# Mutating a minibinder against an Aquificales antitoxin subunit

The target is the antitoxin subunit of a toxin-antitoxin system from Aquificales, or possibly one domain of it.

Target sequence: MKLLEENLKVSYLHLERLKTLSSDILQNNMLEKLEDFETIKTIDAFVYRFLKLQDYMGQKLFKNFLTSLGEDCDNLSFVDILDKLEKLNIIPSTDEWIQIRKLRNKLTHEYPDNISLVKDEIILAIEKIRNFEEVLRSISSYVKDRKLLDF

Starting binder, 63 residues: QTLAELFKAAGFTQAEVIAAYRAFMREIARRSRRGEISEEETEEEIAELARMFEEAYKEIDQQ

Folding the sequences together gives this model.
Amino acid sequence: MKLLEENLKVSYLHLERLKTLSSDILQNNMLEKLEDFETIKTIDAFVYRFLKLQDYMGQKLFKNFLTSLGEDCDNLSFVDILDKLEKLNIIPSTDEWIQIRKLRNKLTHEYPDNISLVKDEIILAIEKIRNFEEVLRSISSYVKDRKLLDF
Amino acid sequence: QTLAELFKAAGFTQAEVIAAYRAFMREIARRSRRGEISEEETEEEIAELARMFEEAYKEIDQQ
């Protein structure tokens, strides 16, 4: 259970950094200043944190959470893991998480030479921060209610 | 010799400095995804990269 606590700590750390970067992008109107170095630096950090948070949640947190409930995740597909989390009401839907994963892939694999070409995707990613926060709160709440954390 | 001095000697524009920054950032992210560096090491490398390249970017504009 100490591993699950660590997974939550790391996830919240990424989330808080992502929220700070999102606030900087919006407050400084950075999507309208795409040739400025501060803007490039902030957006690149945002994309990195978005990727990192989602990957960490999917690769570490979700699996360790289900394992703490007695699941054997070694032979489960990623969709199987999401379906189990949906049944537990940890995520609202498997399809929504898959849509966020597709957004992450576009931001990462097709990282454009011109940031203006992914402006809409960055806006959507900012909107999806709330989804990450809600999922983390659901896991934290479930764990506290079930007393799964090691005291 | 500072990074700014190297870029000036090579004739880099500010746009080329940005392109180089992004290439190094992608490499840090790749190493982090592969587990070659820890989370703490990744944070340190990102911070140092940003500091060095921001300084270089600003100094090139001061010719």

The site is mostly helical. It mixes the target's nonpolar and aromatic Phe37, Ile40, Tyr48 and Leu51 with charged residues, including Arg17, Lys41, Asp44, Arg49 and Lys52, and takes in a loop around Asp113.

All structures and binding outcomes here are computed predictions, not measurements. Mutations are always in the binder, and each variant is made from and compared with the current lead, the best design so far. The starting design has no reliably modelled position on the target.

1. Relative to the starting design, A10E, E43D, E54D and Y57P together make a poorer predicted binder. Neither design docks convincingly, so contacts cannot explain the difference. Proline tends to disrupt helices, and position 57 lies in the binder's third helix, but its effect is not isolated.

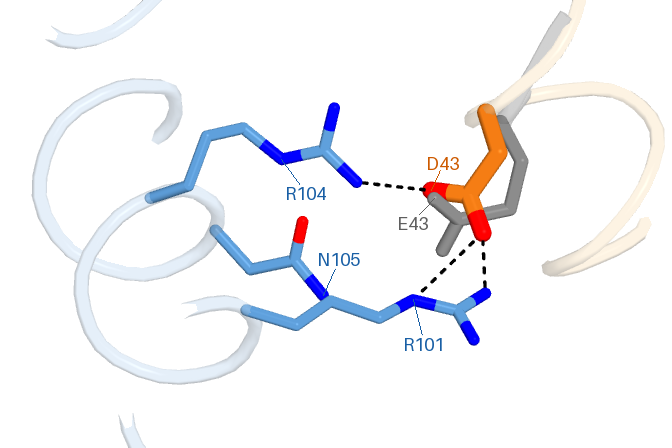
E43D near target Arg101, Arg104 and Asn105, with the old binder overlaid on the new pose; old side chains are gray, new ones orange and target residues blue. Each close-up shows one of several predicted models, with close polar atoms joined by dashes; the description keeps to bonds found in a majority of the models.

2. According to the prediction, R33L makes the binder far better at holding the target. A well-defined pose appears, with Leu33, in the second helix, resting against the target's Leu51 and Lys52. Leucine plausibly suits both the neighboring leucine and the hydrocarbon stem of the lysine, whose charge would repel arginine. This variant becomes the current lead.

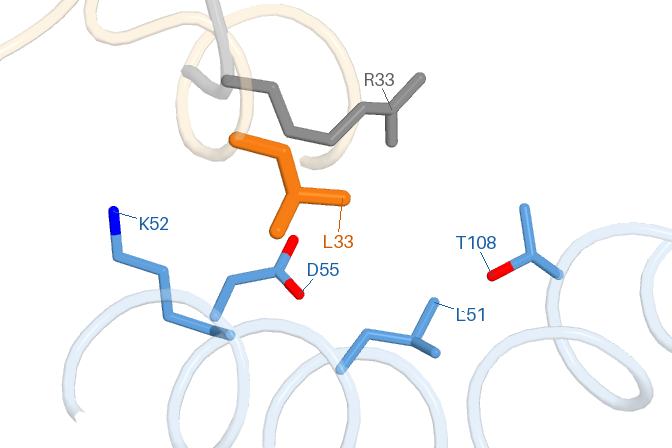
R33L with target Leu51, Lys52, Asp55 and Thr108.

3. The predicted effect of I18K, L33M, F53V and E54F is that binding gets much weaker. The model can no longer place the binder with confidence. In the current lead, Ile18, Phe53 and Glu54 all touch the target's Phe37, Glu54 pairs with target Lys41, and Leu33 meets target Leu51. With so many contacts at stake, no single mutation can be blamed.

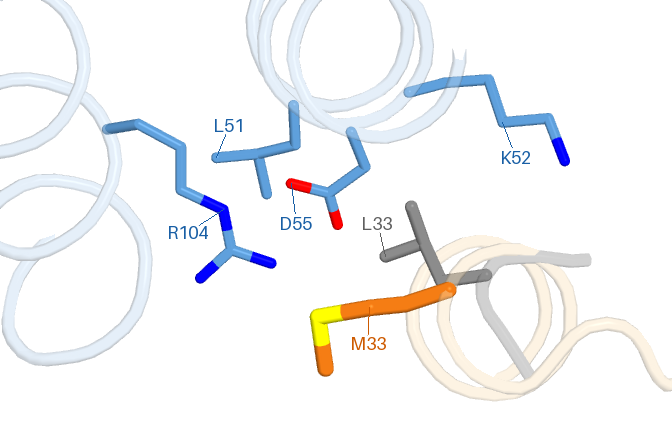
L33M, overlaid on the earlier pose, with target Leu51, Lys52, Asp55 and Arg104.

4. I18H is expected to weaken the complex greatly. Histidine at this second-helix position touches the same target residues as isoleucine, Phe37 and Ile40. The partners alone therefore do not explain the loss, but a flat, polar ring probably fits this greasy patch less well than isoleucine does.

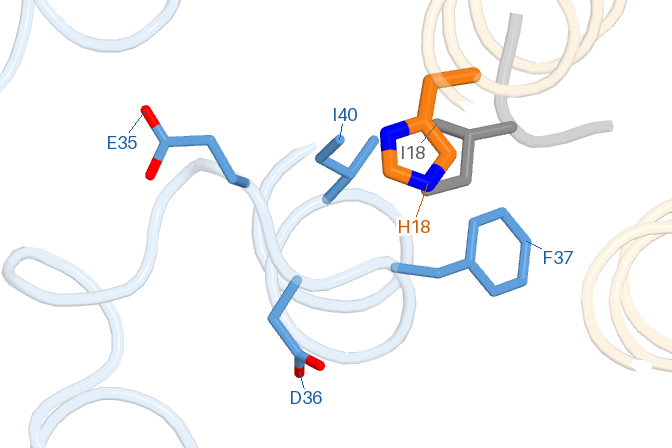
I18H with target Glu35, Asp36, Phe37 and Ile40.

5. If the binder is given F53L, it is predicted to bind the target far worse. Phe53, in the third helix, lies against the target's Phe37, and with leucine there the pose becomes uncertain. Hydrophobicity alone seems insufficient, so the size or shape of the aromatic ring may matter.

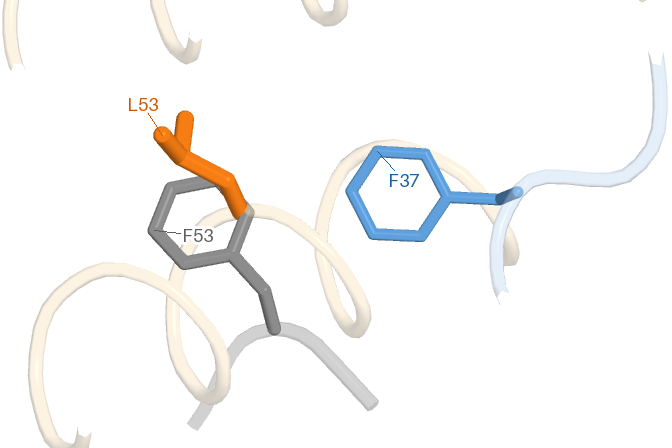
F53L with target Phe37.

6. Relative to the current lead, M25H makes a better predicted binder. Met25, in the second helix, leans on the target's Tyr48, whereas His25 meets target Asp44, perhaps a better match for a polar ring. Binder Glu39 also shifts, trading a salt bridge to target Lys52 for one to Arg17 and gaining a hydrogen bond to Tyr48. The benefit may thus be partly indirect, and His25 is kept.

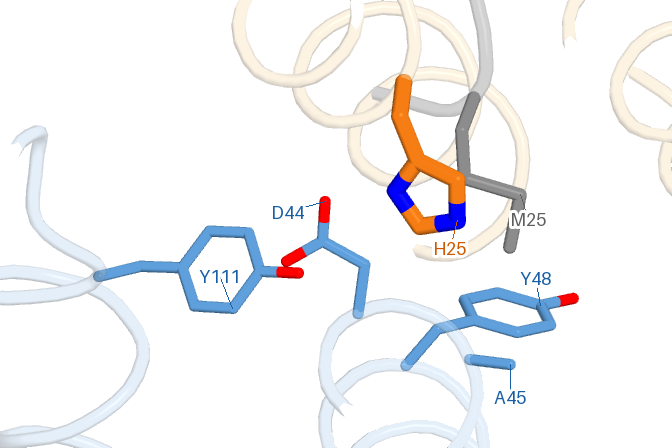
M25H with target Asp44, Ala45, Tyr48 and Tyr111.

7. According to the prediction, S32N makes the binder worse at holding the target. Both side chains hydrogen-bond to the target's Tyr48 and Lys52 from the second helix. Elsewhere, binder Arg22 loses its packing against target Ile115, and binder Glu39 its packing against target His14. The larger asparagine may nudge the binder out of position.

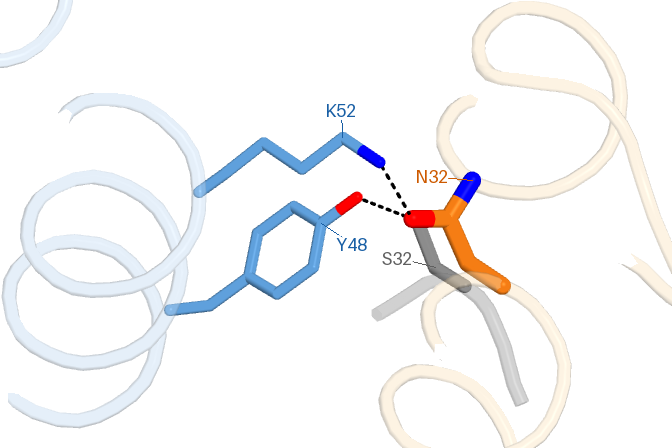
S32N with target Tyr48 and Lys52.

8. The expected effect of Q14K is that binding gets neither stronger nor weaker. Neither glutamine nor lysine at this second-helix position makes lasting contact with the target, which presumably explains the indifference. The current lead stands.

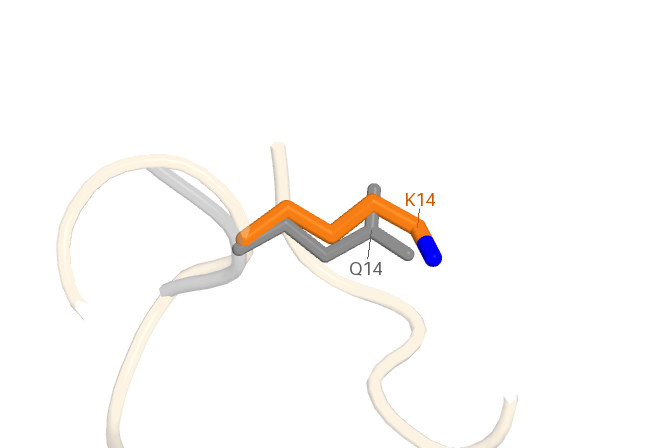
Q14K, with no target residue close enough to be drawn.

9. Q14K, E39D, E54D and K58E together are expected to strengthen the complex. In the third helix, the shorter Asp39 gives up the target's Arg17, Arg49 and Tyr48 for a hydrogen bond to His14 and a salt bridge to Lys52. Asp54 leaves target Phe37 but keeps the salt bridge to Lys41, still near the like-charged Glu38. Positions 14 and 58 have no stable partner. Q14K alone was neutral, and the other contributions cannot be separated. All four pass into the current lead.

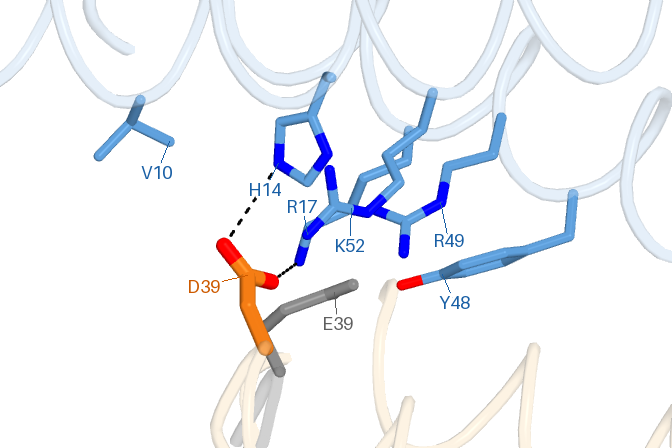
E39D with target Val10, His14, Arg17, Tyr48, Arg49 and Lys52.

10. If the binder is given I18V, E43K, I46V and A50M, it is predicted to bind far worse. Glu43, in the third helix, forms salt bridges with the target's Arg17 and Arg49, whereas Lys43 loses both and puts a positive charge beside Arg17. Val18 keeps isoleucine's partners, Val46 loses a marginal contact with target Tyr48, and Met50 settles against target Lys41. The charge reversal is a plausible but unproven cause.

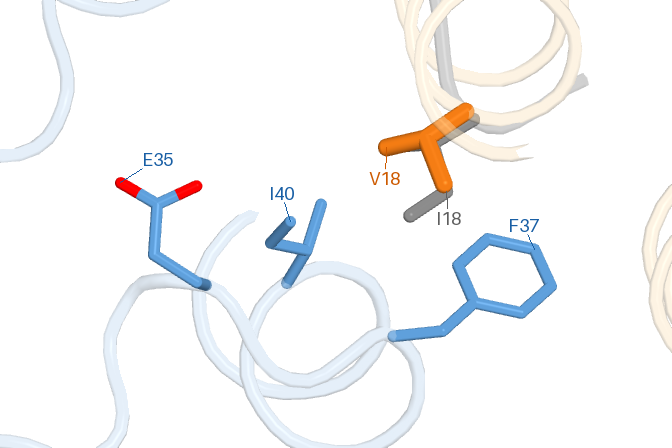
I18V with target Glu35, Phe37 and Ile40.

11. Relative to the current lead, R22Q, L33A, D39N and E43P make a much poorer predicted binder. No dependable pose remains. The mutations trim Leu33 and remove three charges that pair with the target: Arg22 with its Asp44, Asp39 with its Lys52, and Glu43 with its Arg17 and Arg49. Any of these losses could contribute.

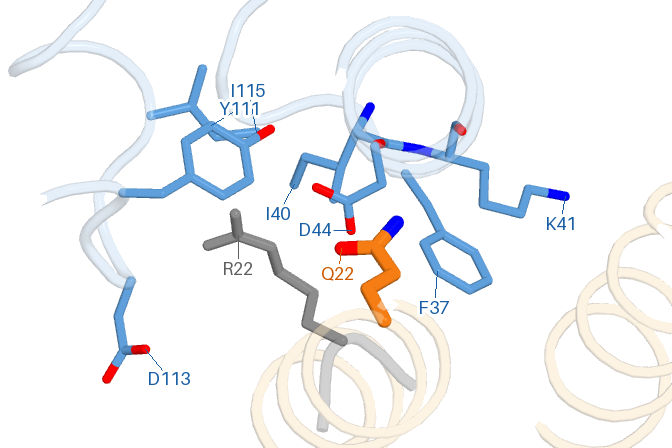
R22Q, overlaid on the earlier pose, with target Phe37, Ile40, Lys41, Asp44 and Asp113.

12. According to the prediction, E43D, I46F, F53L and Y57P make the binder far worse at holding the target. Asp43 retains both salt bridges, Phe46 meets target Tyr48, and Leu53 touches target Phe37 and Lys41. However, the rings of binder Tyr21 and Tyr57 no longer cover Phe37. Other binder residues move onto it, apparently without compensating. F53L was harmful alone, and the helical proline may add to the cost.

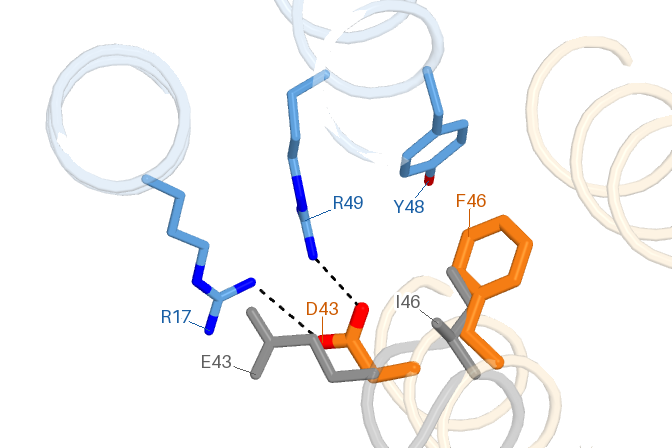
E43D and I46F with target Arg17, Tyr48 and Arg49.

13. The predicted effect of D39G is that binding gets weaker. Glycine has no side chain to hydrogen-bond with the target's His14 or pair with its Lys52, and it may loosen the third helix. Because this mutation comes alone, it supports a real contribution from the acid at position 39.

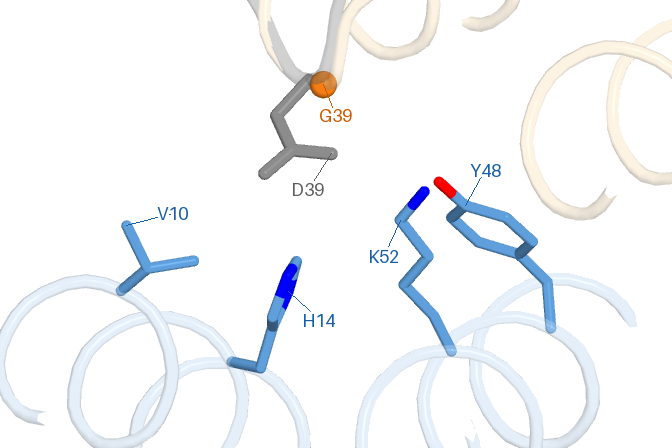
D39G with target Val10, His14, Tyr48 and Lys52.

14. R22E is expected to weaken the complex. From the second helix, Arg22 lies against the target's Ile40, Asp113 and Ile115, forms a salt bridge with Asp44, and hydrogen-bonds to the backbone of Pro112 and Asp113. Glutamate keeps only the Ile40 packing and sets a negative charge beside Asp44. It probably lacks both the reach and the hydrogen-bond donors needed here.

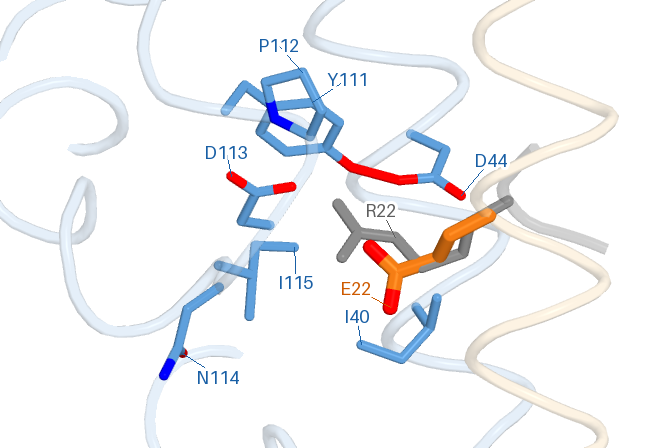
R22E with target Ile40, Asp44 and the stretch from Tyr111 to Ile115.

15. If the binder is given R22L, it is predicted to bind far worse. Leucine touches the target's Ile40 and Asp44 but forfeits the salt bridge and backbone hydrogen bonds, despite a new hydrogen bond from binder His25 to Asp44. Losing arginine's network appears to be the cost shared with glutamate. The contacts do not show why leucine fares even worse.

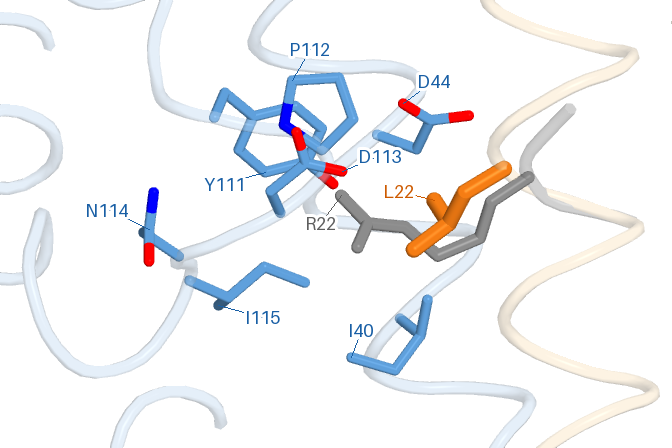
R22L with target Ile40, Asp44 and the stretch from Tyr111 to Ile115.

16. Relative to the current lead, E43P makes a much poorer predicted binder. The salt bridges to the target's Arg17 and Arg49 vanish, and binder Arg22 and Ser32 lose hydrogen bonds to target Asp113 and Lys52, respectively. Lost charge pairing and a distorted helix could both be responsible.

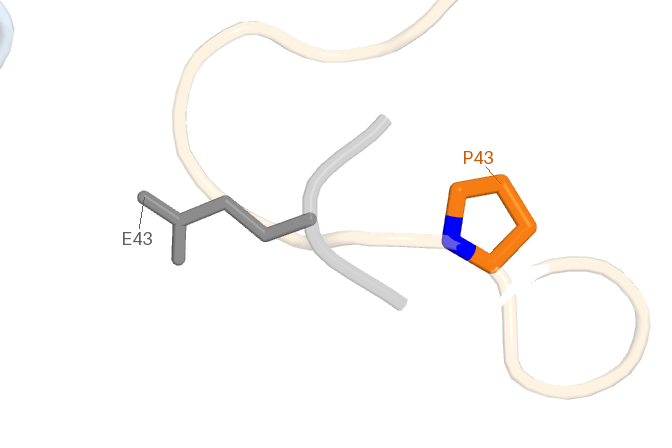
E43P, with the old binder overlaid on the new pose and no target residue close enough to be drawn.

17. According to the prediction, S32D, E43Y, D54F and Y57K make the binder far worse at holding the target. The variant has no trustworthy pose. It replaces the serine that hydrogen-bonds to target Tyr48 and Lys52, two salt-bridging acids, and a ring that covers target Phe37. Their separate effects are unresolved.

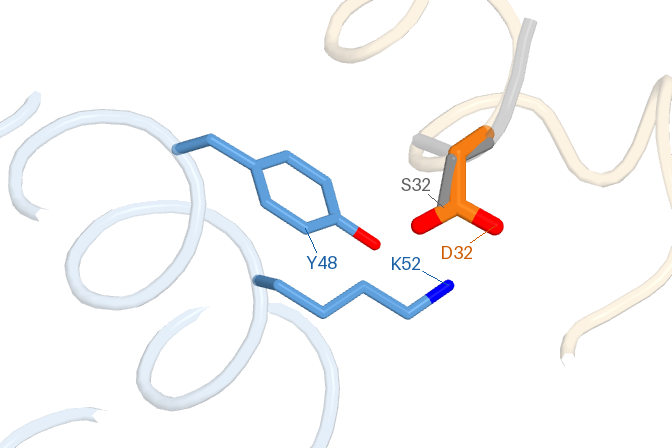
S32D, overlaid on the earlier pose, with target Tyr48 and Lys52.

The best design overall is variant 9, which carries Q14K, M25H, R33L, E39D, E54D and K58E. It has a confidently modelled interface and is predicted to bind far better than the starting design.

Final sequence: QTLAELFKAAGFTKAEVIAAYRAFHREIARRSLRGEISDEETEEEIAELARMFDEAYEEIDQQ

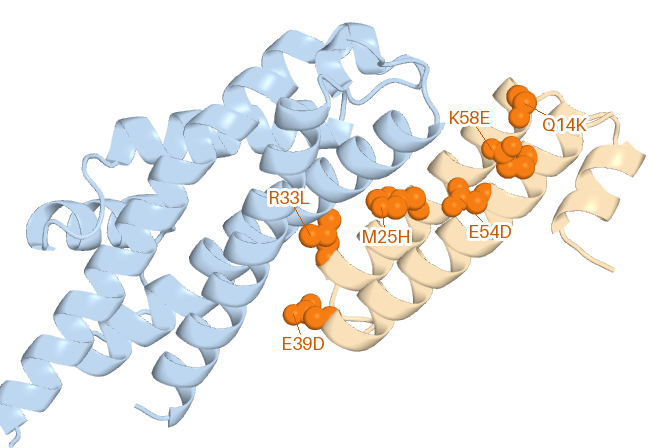
The final complex, with the target pale blue, the binder pale orange and side chains that differ from the start as orange spheres.

For this target, the predictions favor two nonpolar anchors. One is binder Leu33 against target Leu51 and Lys52. The other surrounds target Phe37 with the binder's Ile18 and aromatic Tyr21, Phe53 and Tyr57, of which Ile18 and Phe53 have support from single mutations.

They also favor well-matched polar side chains on the binder: arginine at 22 for target Asp44 and the loop backbone, histidine at 25 beside Asp44, and a small serine at 32 for Tyr48 and Lys52. Acids at binder positions 39, 43 and 54 face the target's Lys52, Arg17 with Arg49, and Lys41, respectively, although the last is never tested alone.

The predictions disfavor arginine at binder position 33, a polar ring at 18, leucine at 53, a bulkier side chain at 32, loss of the charged groups at 22, 39 or 43, and proline in the third helix.